# Fitting a minibinder to the spore protein Tlp

How can a small protein grip a helical surface where alanines, isoleucines and a tyrosine lie among charged side chains? Covering nonpolar atoms is generally favorable, while stripping water from a charge is costly unless a partner replaces it. This site on the small, acid-soluble spore protein Tlp from Psychrobacillus poses that problem to a 93-residue minibinder.

Target sequence: MPKTKRGPNDRANSEERLKKTIRHMEAAEIAMEYAPKEDVAAIKKKNEHRAESIEELEKEIKSAEKTGLKGYL

Starting binder: HMSPKERKAAEEKLAKSLRTMLVAGLGFEAEPALEKMSLKELGETLIQAGKERGISKKDVKAAENALKEVLKNGPSPETIQTLIMFAAKVSGF

Computed backbone of the complex, before any changes:
């Protein structure tokens, strides 16, 4: 079974993007700790979007895992 | 000034924060090099990245001055804010 529609690289890409998004959320939380009050709202809004992206990425990773498992069995 | 223990902890927290923000801004390919860097090297890398991304000379100078102050006297709320907000600009958030 050489390759499926969703190979191991698709899952690895999603996992890398998930790690990057989590890092950006962590960085934004750090920035909010020190930010002037007027900057906090914008950073918070971006972090809300990042939380949505994390949720989507987690679903993609689970889907790629299941698709990859079926492809190899 | 802060105690040696407090200064060391603040420096470690700042370095970790800058490293996290630089990985976010520069990409995971940079992470192995960033893990080896001292606080001084992380600050210098951050400032160079800001210059390359066209951050204003005023903000670059403020970050340079904050890094010098951190290295001389340890982190303070003011210098941490300056460096962290600069890193936010570099990383696009």
């Amino acid at each position: 079974m050489p390759k499926t529609k969703r190979g191991p690289n698709d899952r690895a890409n999603s996992e890398e993007r998930l790690k990057k998004t989590i890092r950006h959320m962590e960085a934004a939380e750090i920035a909010m700790e020190y930010a002037p009050k007027e900057d906090v709202a914008a950073i918070k809004k971006k972090n809300e979007h990042r939380a949505e992206s994390i949720e989507e990425l987690e679903k993609e990773i689970k889907s790629a895992e299941k698709t990859g498992l079926k492809g190899y069995l | 000034h802060m105690s040696p223990k407090e200064r060391k902890a603040a420096e470690e927290k700042l370095a970790k924060s800058l490293r996290t923000m630089l990985v976010a801004g520069l990409g995971f390919e940079a992470e192995p090099a960033l893990e080896k860097m001292s606080l001084k090297e992380l600050g210098e890398t951050l400032i160079q990245a800001g210059k390359e991304r066209g951050i204003s000379k005023k903000d670059v100078k403020a970050a340079e001055n904050a890094l010098k102050e951190v290295l001389k006297n340890g982190p303070s709320p003011e210098t941490i804010q300056t460096l962290i907000m600069f890193a936010a600009k570099v990383s696009g958030f």

Every structure and verdict here comes from computation, with no affinity measured. Each mutant is built on and compared with the template, the best binder so far.

## M21Y + F93M

Problem: Binder Met21, in helix 1, rests on target Ala27, while the binder's terminal Phe93 covers target His24, Ala27, Ala28 and Arg50. What happens with tyrosine at 21 and methionine at 93?

Solution: Predicted binding is weaker, and the template stays. The mutant cannot be placed reliably on the target, so contacts offer no explanation.

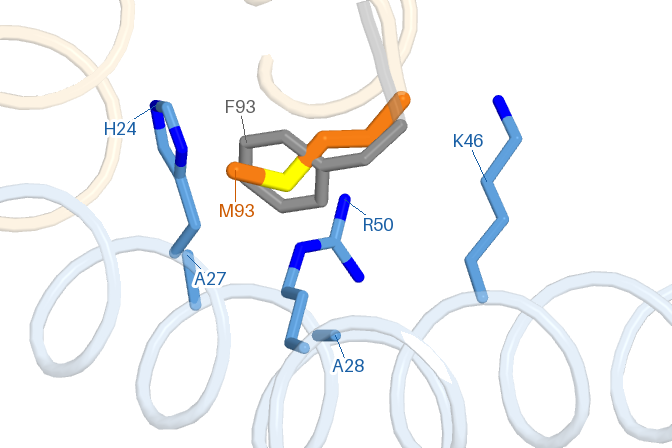
F93M overlaid on the template's pose, with the old side chain gray, the new one orange, and target His24, Ala27, Ala28, Lys46 and Arg50 blue. In every panel, a dashed line is a polar contact in that particular model; some don't hold up in repeat predictions, and the text doesn't count them.

## M21R + F93I

Problem: Binder Met21 and Phe93 both touch target Ala27. How do a charged arginine and a branched isoleucine fare in their places?

Solution: The pair is predicted to impair binding and is dropped. No dependable pose emerges, though a charge may suit this nonpolar patch poorly.

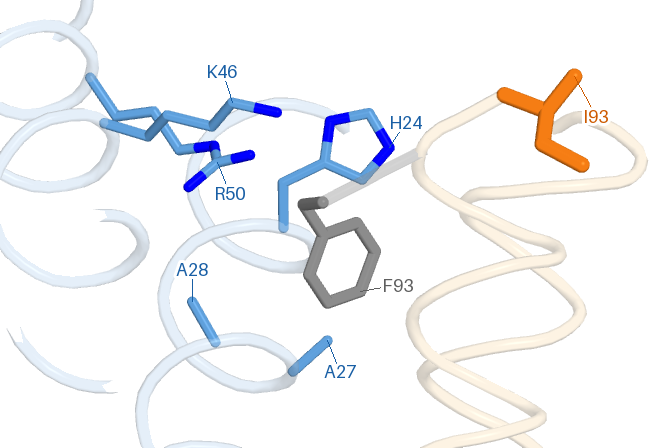
F93I overlaid on the template's pose, near target His24, Ala27 and Arg50.

## F28E

Problem: Binder Phe28, in helix 2, lies against target Glu16, Lys19 and Lys20. What does glutamate do here?

Solution: Computed binding goes up, and F28E enters the template. Glu28 forms a salt bridge with target Arg23, which binder Val23 now also touches, although binder Phe93 leaves target His24. A carboxylate probably suits this largely basic patch better than a nonpolar ring.

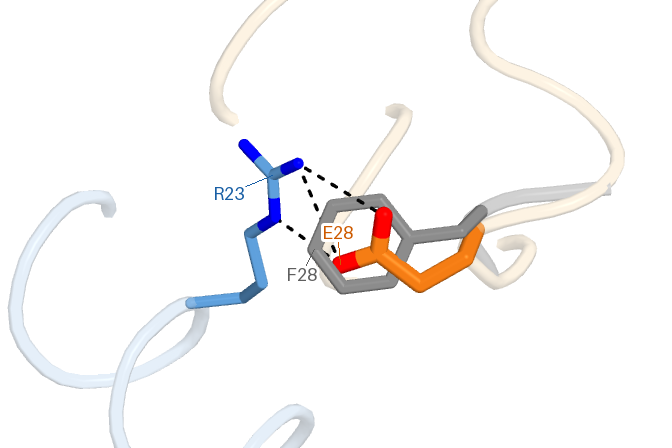
F28E beside target Arg23, with the old binder overlaid on the new pose.

## S17N + A88V

Problem: Binder Ser17, in helix 1, contacts target Ile30, and binder Ala88, in helix 5, grazes target Ala31. What follows from enlarging both?

Solution: This mutant is superior by the score and becomes the template. Asn17 and Val88 keep the same partners, while binder Phe93 regains target His24. The contacts do not reveal which substitution matters.

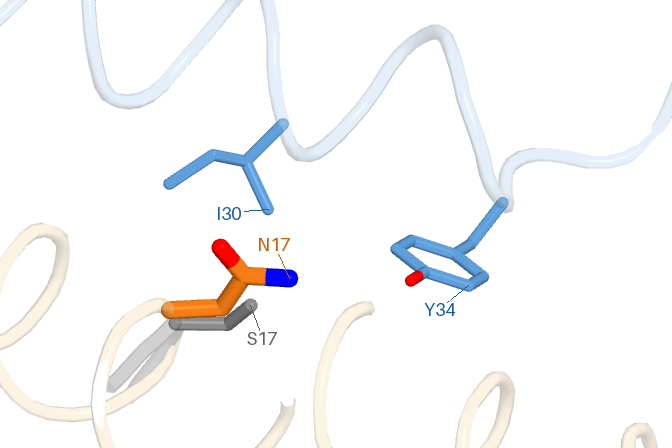
S17N with target Ile30 and Tyr34.

## N17I + E28Q

Problem: Binder Asn17 touches target Ile30, and binder Glu28 pairs with target Arg23. What if the first turns nonpolar and the second neutral?

Solution: Computed binding goes down sharply, so neither is kept. Ile17 adds contact with target Tyr34, but Gln28 offers target Arg23 only a hydrogen bond. Binder Lys13 also trades its salt bridge with target Glu33 for a hydrogen bond to Tyr34. The lost charge pairs may outweigh the added packing.

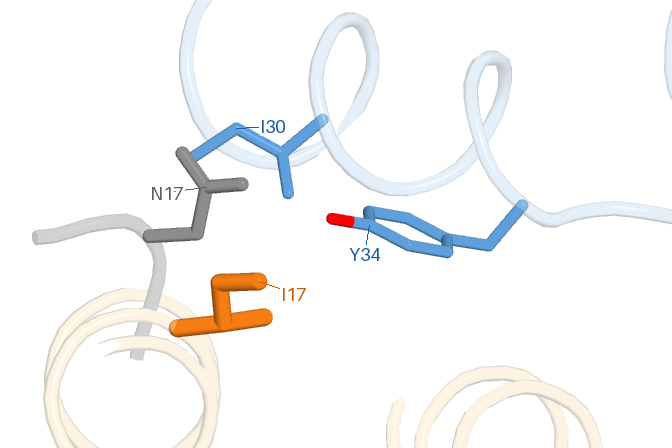
N17I with target Ile30 and Tyr34.

## A24L + I84Y

Problem: Binder Ala24, in helix 1, meets target Arg23, and binder Ile84, in helix 5, meets target Ile30 and Tyr34. How does extra bulk affect them?

Solution: The pair is predicted to be harmless but brings no gain, and the template stands. Leu24 additionally reaches target His24, and Tyr84 target Ala31. Losses elsewhere may offset this, as binder Lys13 parts from target Glu33 and binder Thr20 from target Glu26 and Ile30.

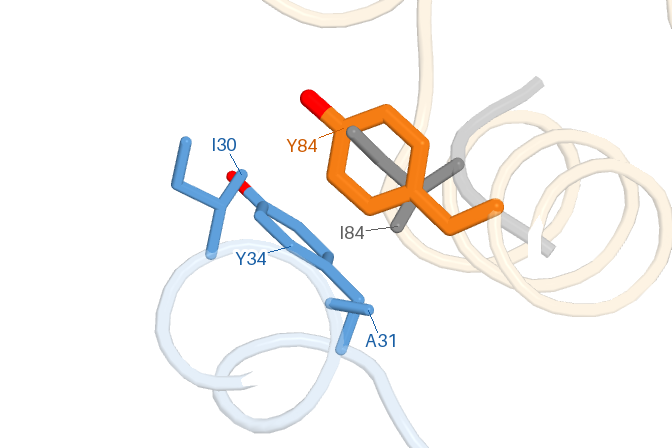
I84Y with target Ile30, Ala31 and Tyr34.

## N17Q + A24E

Problem: Binder Asn17 and Ala24 sit against target Ile30 and Arg23, respectively. What comes of a longer amide at 17 and an acid at 24?

Solution: Predicted binding is far weaker, and the mutant is set aside. Its modelled placement is too uncertain to show why.

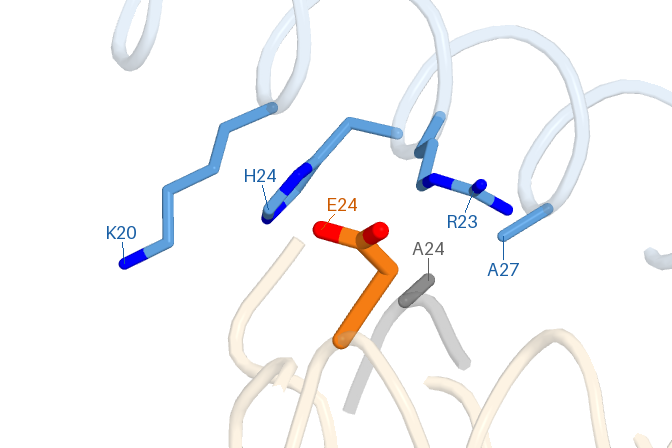
A24E with target Lys20, Arg23, His24 and Ala27.

## I80L + S91F

Problem: In binder helix 5, Ile80 leans on target Tyr34, while Ser91 has no lasting target contact. What do leucine and phenylalanine change?

Solution: Together they are predicted to be helpful, and both join the template. Leu80 stays on target Tyr34, and Phe91 merely brushes target His24. Elsewhere, binder Asn17 gains a hydrogen bond to target Tyr34, binder Ile84 reaches target Ala31, and binder Gly92 makes a backbone hydrogen bond with target Arg50. The benefit may come from a subtle reseating of the interface.

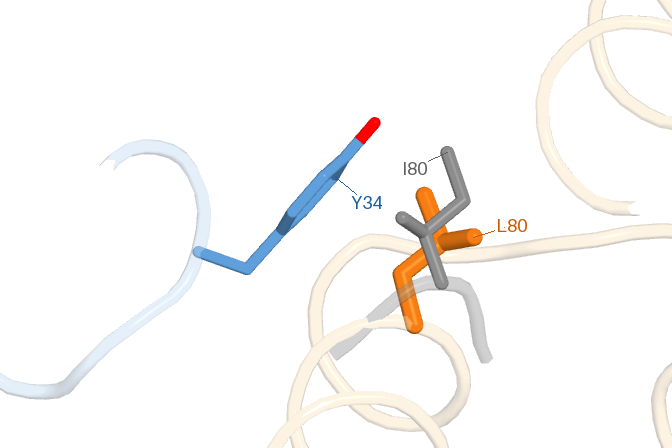
I80L beside target Tyr34.

## N17Y + E28K

Problem: Binder Asn17 contacts target Ile30 and Tyr34, while binder Glu28 touches target Lys19 and pairs with target Arg23. How do a ring at 17 and a reversed charge at 28 perform?

Solution: The mutant is inferior by the score and is not retained. Tyr17 hydrogen-bonds to target Glu33, but Lys28 hardly reaches target Arg23, which also loses its salt bridge with binder Glu31. Repulsion between positive charges is a plausible cause.

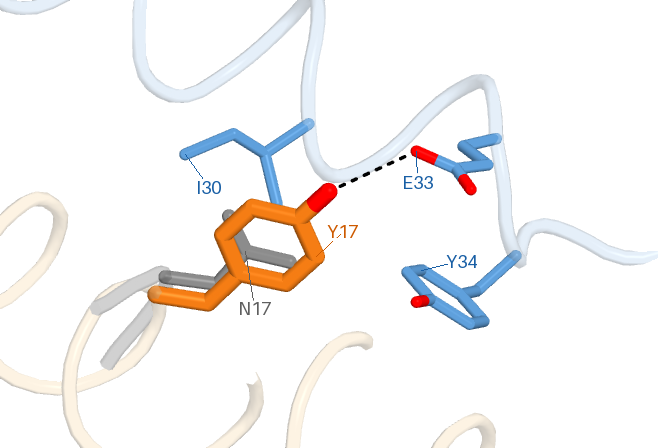
N17Y with target Ile30, Glu33 and Tyr34.

## A24R + E28D

Problem: Binder Ala24 touches target Arg23 and has a backbone hydrogen bond with target His24. What if it becomes arginine while binder Glu28, paired with Arg23, shortens to aspartate?

Solution: Computed binding goes down, leaving the template unchanged. Arg24 forms a salt bridge with target Glu26, yet neither Asp28 nor binder Glu31 bridges to target Arg23. Aspartate may lack the reach, or the new arginine may disturb its neighbors.

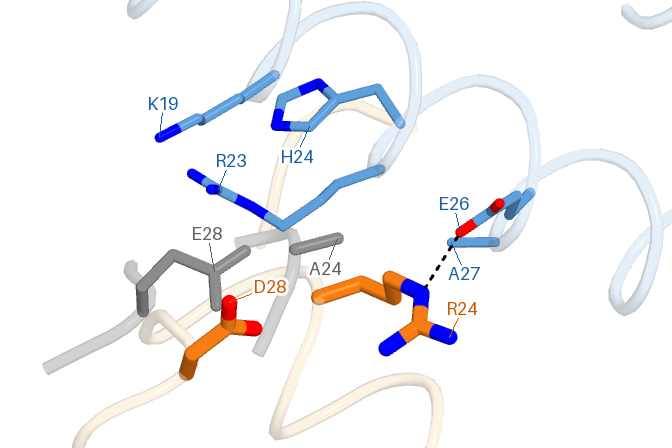
A24R + E28D with target Lys19, Arg23, His24 and Glu26.

## A9K + G43A

Problem: Binder Ala9, in helix 1, and Gly43, in helix 3, make no persistent target contact. Does replacing them matter?

Solution: Predicted binding is essentially unchanged, and the template remains. Neither new residue engages the target, which probably explains the tie.

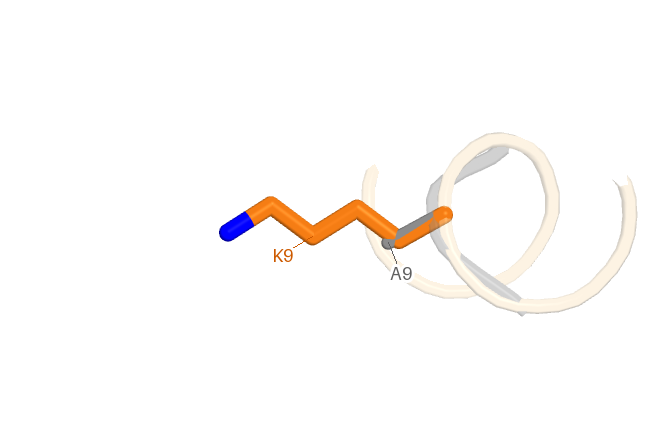
A9K, with no target residue near enough to draw.

## A24Y + Q81D

Problem: Binder Ala24 adjoins target Arg23 and His24. Binder Gln81, in helix 5, hydrogen-bonds to the backbone of target Tyr34 and touches target Pro36. What do tyrosine and aspartate bring?

Solution: The combination is predicted to be very harmful and is discarded. Tyr24 extends to target Lys20, but Asp81 only skims target Tyr34. Binder Met85 loses target Pro36, and binder Gly92 loses target Arg50. The missing amide at 81, displacement by the large ring, or both could be responsible.

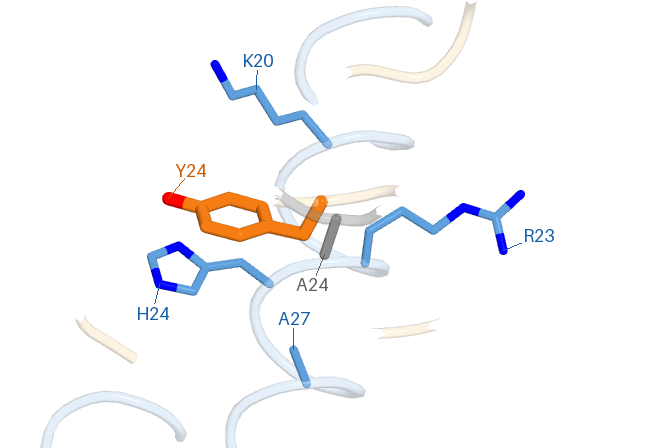
A24Y with target Lys20, Arg23, His24 and Ala27.

## F93N

Problem: Binder Phe93 lies on target His24 and Ala27 and makes a backbone hydrogen bond with target Arg50. How does a small polar residue compare?

Solution: F93N is predicted to impair binding, so phenylalanine stays. Asn93 gives up those contacts for a faint touch on target Lys46, and binder Gly92 also releases target Arg50. The ring probably holds the binder's tail where its backbone can form hydrogen bonds.

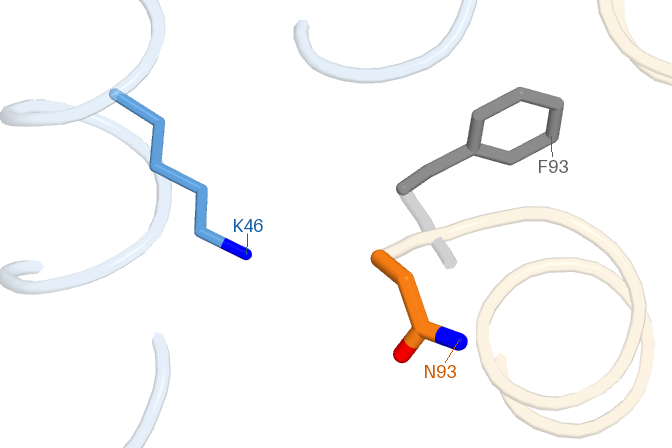
F93N near target Lys46, with the old binder overlaid on the new pose.

## A24T + E28Y

Problem: Binder Ala24 and Glu28 both meet target Arg23, the latter through a salt bridge. What results from threonine and tyrosine there?

Solution: Predicted binding is weaker, and the template holds. Both new side chains touch target Arg23, but its salt bridges to binder positions 28 and 31 disappear. Packing seems a poor replacement for charge pairing, though threonine may share the blame.

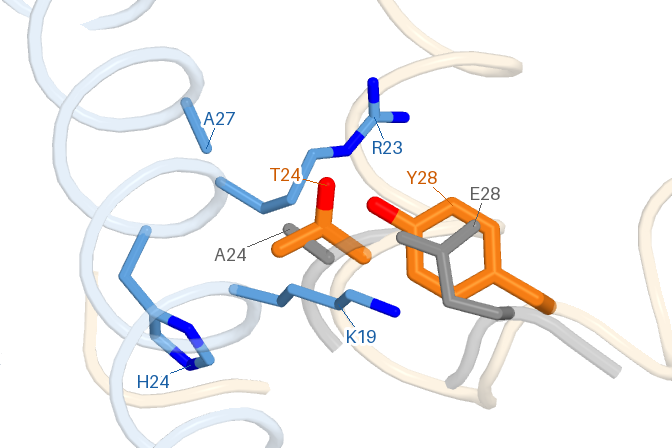
A24T + E28Y with target Lys19, Arg23, His24 and Ala27.

## M21I + Q81K

Problem: Binder Met21 spans target Ala27 and Ile30, and binder Gln81 bonds to the backbone of target Tyr34. What is the effect of isoleucine and lysine?

Solution: By the score, this mutant is inferior and goes no further. Ile21 keeps both partners, whereas Lys81 retains only target Pro36. The lost hydrogen bond may contribute, as may the loss of those between the binder's tail and target Arg50.

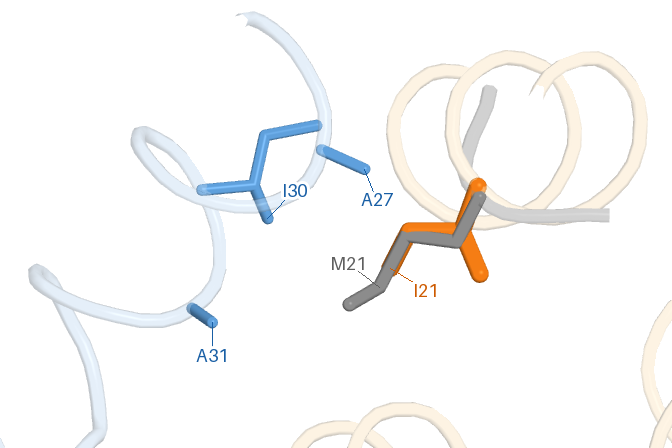
M21I with target Ala27, Ile30 and Ala31.

## M21R + F93M

Problem: Binder Met21 and Phe93 share target Ala27 and also touch target Ile30 and His24, respectively. How does this template respond to arginine and methionine?

Solution: Computed binding goes down steeply, and the pair is rejected. No trustworthy pose is available, so disrupted nonpolar packing is only a guess.

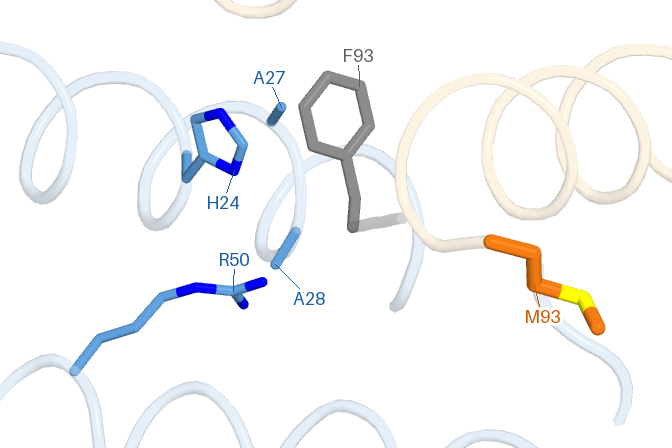
F93M overlaid on the template's pose, near target His24, Ala27, Ala28 and Arg50.

## What this target wants from a binder

The best design carries F28E, S17N + A88V and I80L + S91F. Its predicted binding is far stronger than the starting binder's, and its interface is modelled with confidence.

Final binder: HMSPKERKAAEEKLAKNLRTMLVAGLGEEAEPALEKMSLKELGETLIQAGKERGISKKDVKAAENALKEVLKNGPSPETLQTLIMFAVKVFGF

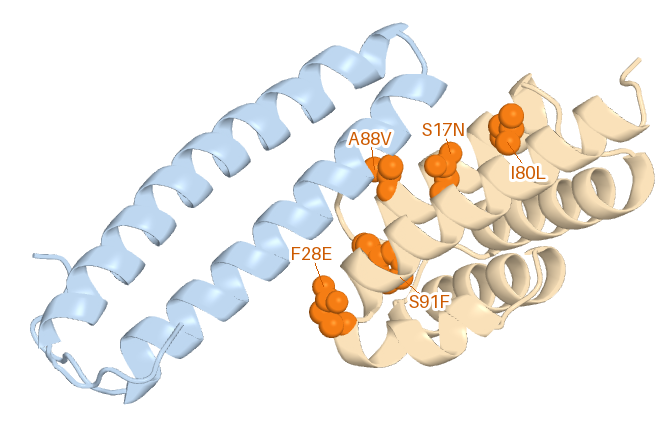
The final complex, with the target pale blue, the binder pale orange and side chains that differ from the start as orange spheres.

The predictions favor a nonpolar center. Binder Met21 and an aromatic Phe93 gather around target Ala27, while binder Leu80, Ile84 and Met85 cover target Ala31, Tyr34, Ala35 and Pro36.

Around that center, they favor matched polar partners. Binder glutamates at 28 and 31 pair with target Arg23, and binder Lys13 with target Glu33. Amides at binder positions 17 and 81 hydrogen-bond to target Tyr34, and the binder's terminal backbone meets target Arg50.

The predictions argue against giving up glutamate at 28 or phenylalanine at 93. They also disfavor replacing binder Met21 or placing a charge at 81, though that evidence comes only from paired substitutions. Alanine is the safest choice at binder position 24, where only the mutant containing leucine keeps level with its template.